Nanobody substitutions against the HTH binding protein from Tsarbombavirus

Target sequence: MFTMTNKKAAKSTATPKRMKKYRMDKGLTIYDLAKRLGVDHSSICNWENGQKYPRRGNLMALEDVLEASYRELFEDLTPEEIVEIDDRRYKRGQA

Starting nanobody, numbered sequentially along the chain: EVQLVESGGGLVQPGGSLRLSCAASGFTISTYFMAWFRQAPGKEREFVAESNPGGFVAYGASVVGRFTMSRDDSKNTVYLQMNSLRAEDTAVYYCAAVDVRPRTDDYEYWGQGTLVTVSS

A model of the two together, with the target as the first chain:
């Protein structure tokens, strides 16, 4: 199958959401957040990458844990924010 | 008085498409979570899609990639575009609404439903 470029990147479905920044600012891993919400870690991954969007119950739980509105959580990260987040990971020595 | 009125149901062949509408009156959908549910005979009501006031939509696993929910604030109406229909999509489809202010799992308003039949 021709799946090279039409993959996630070509359709922009893999656009990172600001939810990732809010989670990292709270010091939570994907696993930590998944445990708090009672969902599979793949759900967190899908929401942060823009592949899926949570139903209202999980959305409200995200708002409570991350202390931000759904409007803030699901804004796209800017390219600058993506770079900043990557730099935080390098500084923590978690390559 | 609040009303939700679904329309657009009908008989369609597998692989076909239908577009459902849900016209709201008695409130403005702009501050509501709007949702579609469905219920097949002898089965529990199943979540299909939910749109928050910002227009982000969560889909049920059985319909993701095939159904698209949207809002039209100027008509106070939500839609469900159903593509690649399958026999298991046969159900009565219900529109539902709940205000963002109450943090509850329950939907406050429900429509009467529209029947979708997918049959060869």

All structures and outcomes here are computed predictions, and none has been tested by experiment.

1. The first mutant puts E50G into CDR2 of the starting nanobody, which serves as the reference until a mutant outscores it. E50 lies against target R56, forming a salt bridge with its side chain and a hydrogen bond with its backbone. The mutant scores below the reference, and no reliable complex is predicted. Glycine has no side chain to make these contacts, which probably explains the loss.

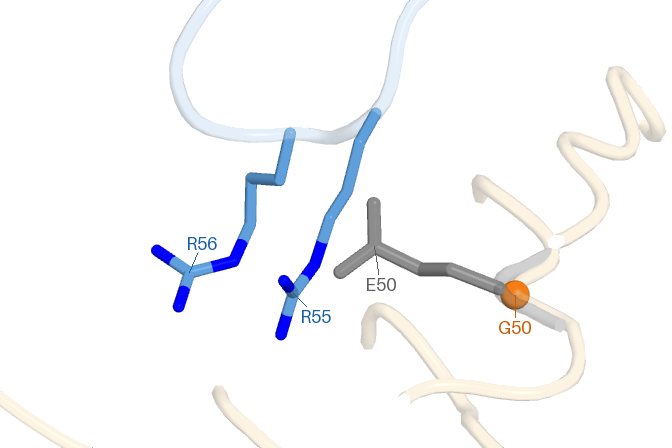
E50G overlaid on the reference pose, with the old side chain in gray, the new residue in orange and target R55 and R56 in blue. Only one of the repeated predictions is pictured each time, with dashes for its possible hydrogen bonds; the description keeps to bonds found in a majority of the models.

2. F33L in CDR1 is paired with T104S in CDR3. F33 rests against target R56 and L59, while T104 hydrogen-bonds through its backbone to target R56. The pair is inferior by the score, and its placement on the target is uncertain. Serine keeps the backbone atoms that make the bond, so the missing aromatic ring is the likelier cause, although neither substitution is tested alone.

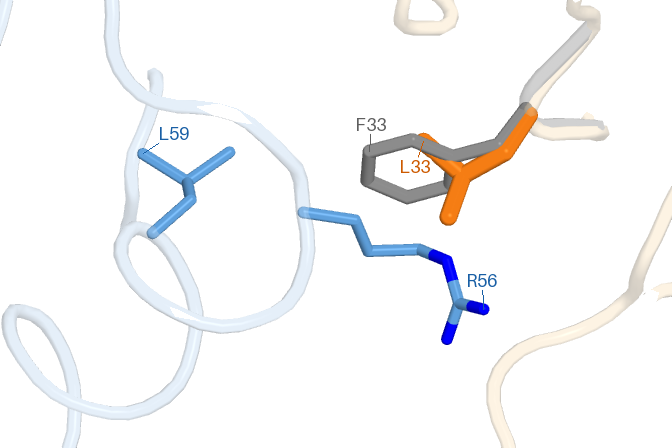
F33L superimposed on the reference pose beside target R56 and L59.

3. R103Q changes a CDR3 arginine that lies on target M60, hydrogen-bonds to that residue's backbone and forms salt bridges with target E63 and D64. This mutant scores below the reference and yields no dependable pose. Glutamine can still donate hydrogen bonds, but it is shorter and neutral, which suggests that this acidic patch favors a long, positively charged partner.

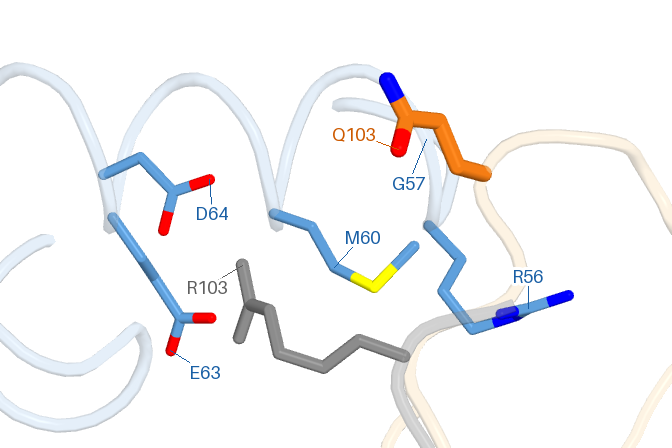
R103Q laid over the reference pose, with target R56, G57, M60, E63 and D64.

4. R103G and T104S alter neighboring CDR3 residues. In the reference, R103 engages target M60, E63 and D64, and the T104 backbone bonds to target R56. By the score, the mutant is inferior. Its binding mode is unresolved, but glycine cannot form the salt bridges and may also loosen the loop. Any separate effect of T104S is unknown.

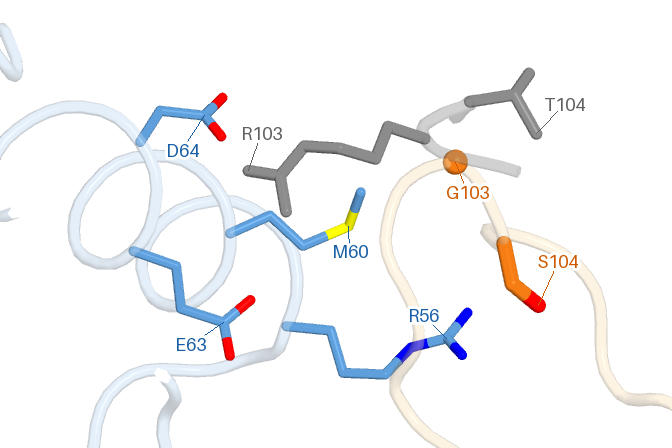
R103G and T104S with target R56, M60, E63 and D64.

5. The next mutant combines F56K in CDR2 with D105E in CDR3. Binder F56 sits against target Y53 and F74, and the D105 backbone hydrogen-bonds to target R56. The combination scores below the reference, with no trustworthy pose. A charged lysine may be poorly suited to this aromatic surface, or the longer glutamate may disturb CDR3.

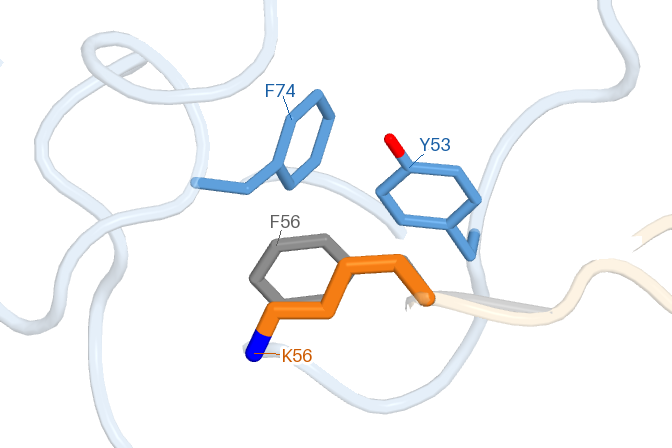
F56K overlaid on the reference pose near target Y53 and F74.

6. F56L and R103M place aliphatic side chains at two contact sites, where binder F56 meets target Y53 and F74 and binder R103 meets target M60, E63 and D64. The result is inferior by the score, and the complex cannot be modelled with confidence. Methionine retains much of arginine's greasy stem but lacks its charge, so lost salt bridges are again a plausible cause. The leucine may contribute too.

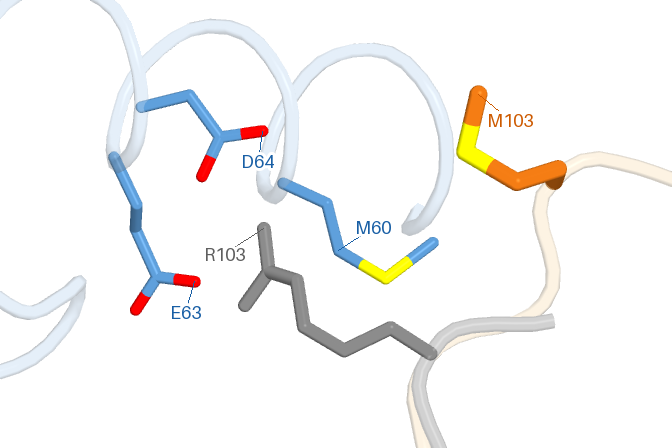
R103M superimposed on the reference pose, with target M60, E63 and D64.

7. E50P and D106P introduce prolines into CDR2 and CDR3. E50 holds both the side chain and the backbone of target R56, whereas D106 only grazes that residue. The mutant scores below the reference and has no reliable placement. Like glycine, proline at position 50 removes the carboxylate that bonds to the target, and either proline could also strain the nanobody's backbone.

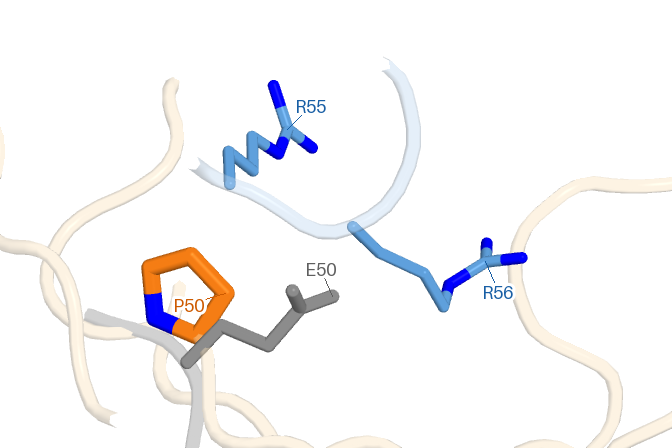
E50P laid over the reference pose beside target R55 and R56.

8. A58L in CDR2 accompanies R103Q. The small A58 side chain touches target Y53 and R55, while R103 reaches target M60, E63 and D64. This pair is inferior by the score, and no convincing pose emerges. Since R103Q lowers the score by itself, the result says little about whether leucine fits at position 58.

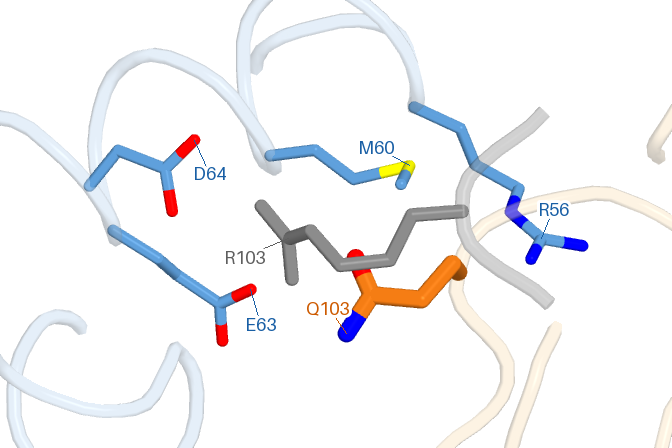
R103Q with target R56, M60, E63 and D64.

9. G54P replaces a CDR2 glycine that only brushes target Y70. The mutant scores about level with the reference and is not carried forward. The new proline rests against target Y70 and R71, so there appears to be room for a side chain here. The contacts do not explain why the extra packing brings no gain.

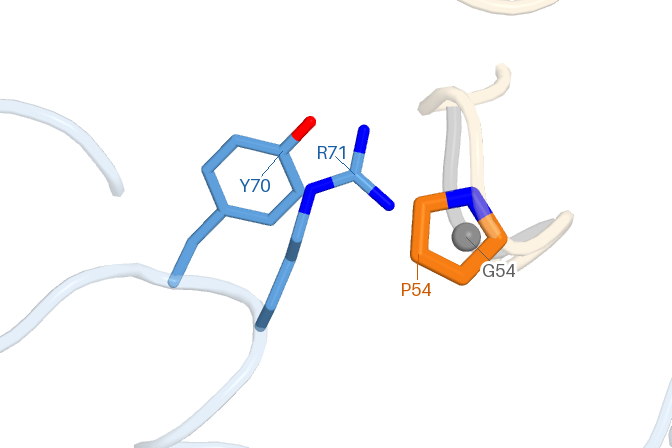
G54P near target Y70 and R71, with the reference nanobody overlaid on the mutant's pose.

10. F33D and N52D put aspartates into CDR1 and CDR2. F33 lies against target R56 and L59, and N52 hydrogen-bonds to target Y53 while touching both it and target Y70. The mutant scores below the reference, and its pose is uncertain. Although an acid might pair with target R56, the surrounding surface is largely hydrophobic, and burying carboxylates there is probably costly. The two effects cannot be separated.

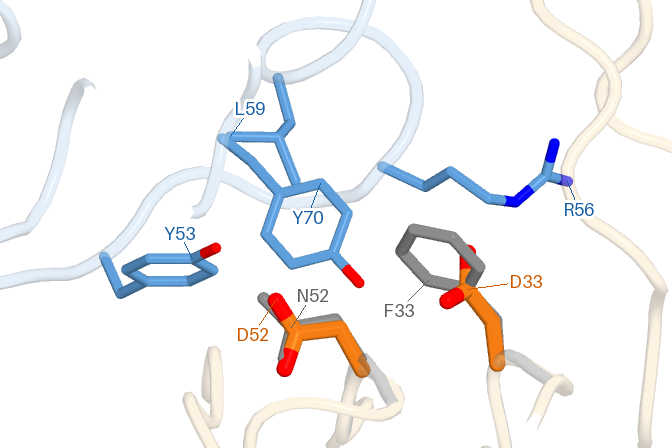
F33D and N52D superimposed on the reference pose, with target Y53, R56, L59 and Y70.

11. G54T and F56Q both fall in CDR2, where G54 makes glancing contact with target Y70 and F56 lies on target Y53 and F74. This mutant scores far above the reference and replaces it. Binder T54 now packs against target R71, and binder Q56 stays on target Y53 while adding a hydrogen bond to the backbone of target F74. In CDR3, the P102 backbone gains a hydrogen bond to target R56. Neutral polar side chains may suit this area because they can both pack and hydrogen-bond, but the credit belongs to the pair.

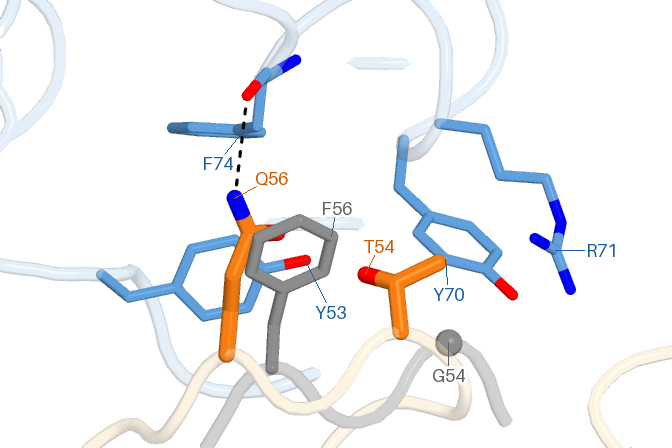
G54T and F56Q with target Y53, Y70, R71 and F74.

12. V100A and D105T are made in CDR3 of the new reference. There, V100 has only marginal contact with target Y70, as does D105 with target R56, G57 and M60. The mutant is superior by the score, so both substitutions join the reference. T105 settles against target M60 and A100 skims target R56 and Y70, although binder R103 loses its hydrogen bond to the target M60 backbone. Threonine's methyl group plausibly suits methionine better than a carboxylate does, but the smaller residue at position 100 may also help.

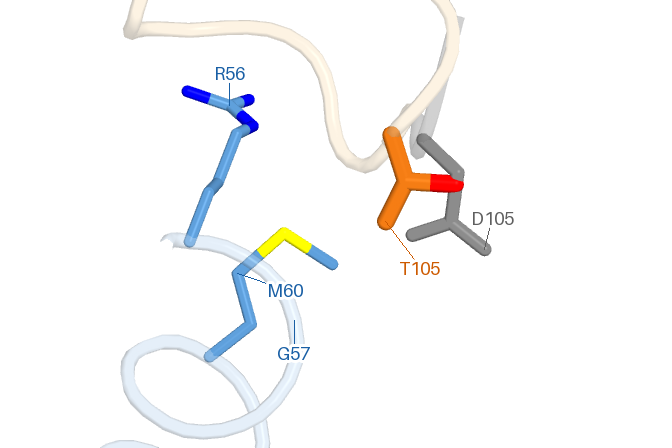
D105T with target R56, G57 and M60.

13. F33E in CDR1 comes with D99E in CDR3. By now F33 contacts target R56, L59 and Y70, and the D99 backbone hydrogen-bonds to target R56. The mutant scores far below the reference, with no dependable model of the complex. As with F33D, exchanging a ring for an acid probably sacrifices hydrophobic packing, though lengthening residue 99 could add to the damage.

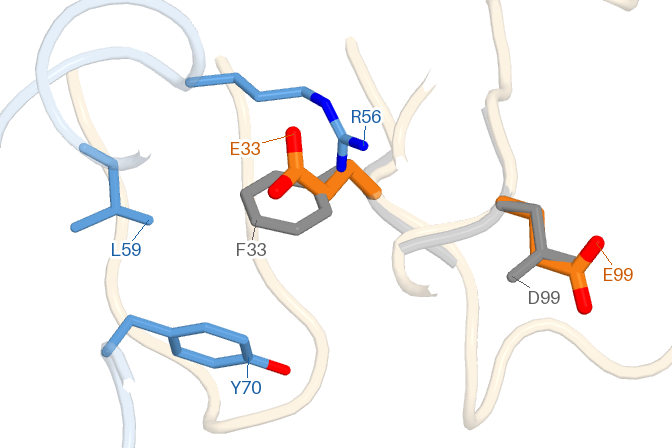
F33E and D99E laid over the reference pose, with target R56, L59 and Y70.

14. F33L is now paired with A100G. F33 spans target R56, L59 and Y70, while A100 lightly touches target R56 and Y70. By the score, this mutant is far inferior. L33 reaches only target R56, and G100 just grazes target Y70. Binder E50 trades its packing and backbone hydrogen bond with target R56 for a salt bridge, the binder T105 backbone gains a bond to the same arginine, and binder T54 leaves target R71. The new polar contacts apparently cannot make up for what is lost. Leucine may cover too little surface, although a more flexible CDR3 could share the blame.

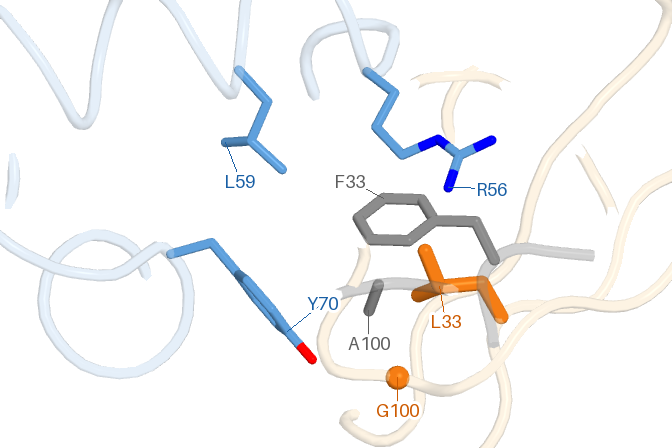
F33L and A100G with target R56, L59 and Y70.

15. N52Y enlarges a CDR2 residue that hydrogen-bonds to target Y53 and sits against target Y53 and Y70. The mutant scores above the reference and takes its place. Binder Y52 contacts target L59, Y70 and F74 and hydrogen-bonds to the backbone of target P54. Nearby, binder T54 gains contact with target Y70, binder Q56 packs against target F74 instead of bonding to its backbone, and binder A58 parts from target Y53. This gain traces to a single substitution, probably because the ring fills a hydrophobic patch while its hydroxyl finds a polar partner.

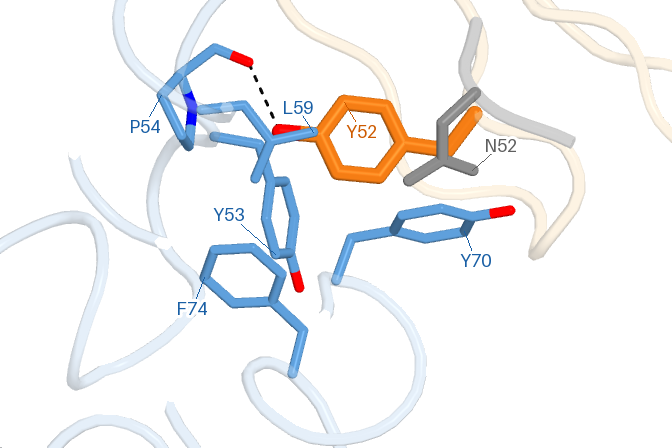
N52Y with target Y53, P54, L59, Y70 and F74.

16. F33R and Y52H change two residues that share a target surface. F33 touches target R56, L59 and Y70, while Y52 lies on target L59, Y70 and F74 and bonds to the target P54 backbone. The mutant scores far below the reference and cannot be placed reliably. Arginine may be repelled by target R56, and histidine is probably too short to reproduce the tyrosine's contacts. Either could account for the drop.

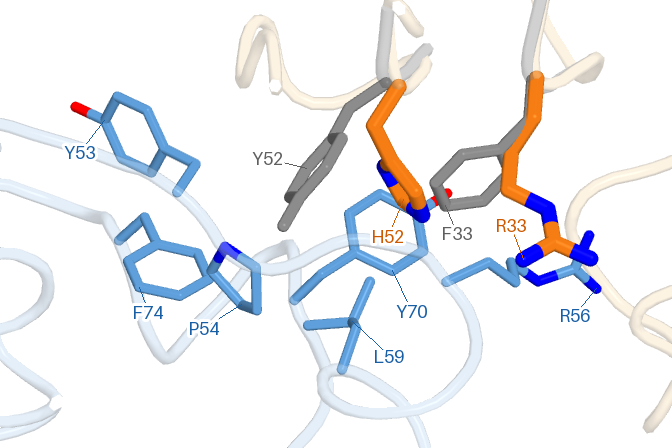
F33R and Y52H overlaid on the reference pose, with target Y53, P54, R56, L59, Y70 and F74.

The best design is mutant 15, which carries N52Y, G54T, F56Q, V100A and D105T. It scores far above the starting nanobody, and its interface is predicted with confidence.

Final sequence: EVQLVESGGGLVQPGGSLRLSCAASGFTISTYFMAWFRQAPGKEREFVAESYPTGQVAYGASVVGRFTMSRDDSKNTVYLQMNSLRAEDTAVYYCAAVDARPRTTDYEYWGQGTLVTVSS

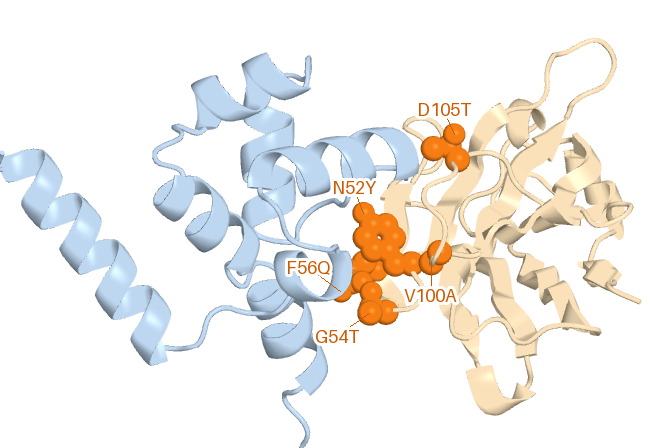
The whole final complex, with the target in pale blue, the nanobody in pale orange and the side chains that differ from the start as orange spheres.

Against this target, the predictions favor aromatic side chains over the hydrophobic patch of target L59, Y70 and F74. Binder F33 and Y52 supply them, with the tyrosine also bonding to the target backbone. Around that patch, binder P53 touches target Y70, and the neutral polar pair T54 and Q56 covers target Y53, Y70, R71 and F74, so binder position 56 need not be aromatic. Binder F47, in the framework, and A58 rest against target R55.

The favored polar contacts center on target R56, which hydrogen-bonds to binder E50 and to the backbones of binder P102 and T104. A long, positive side chain is preferred at binder position 103, where arginine lies on target M60, regains its bond to that backbone in the final model and pairs with target E63 and D64. Elsewhere in CDR3, a small A100 and a neutral T105 are favored together, with the threonine ending up against target R56.

The predictions most directly argue against stripping the side chain from binder E50 or the charge from binder R103. They also disfavor every mutant that replaces binder F33, whether with leucine or a charged residue, although each of those carries a second substitution.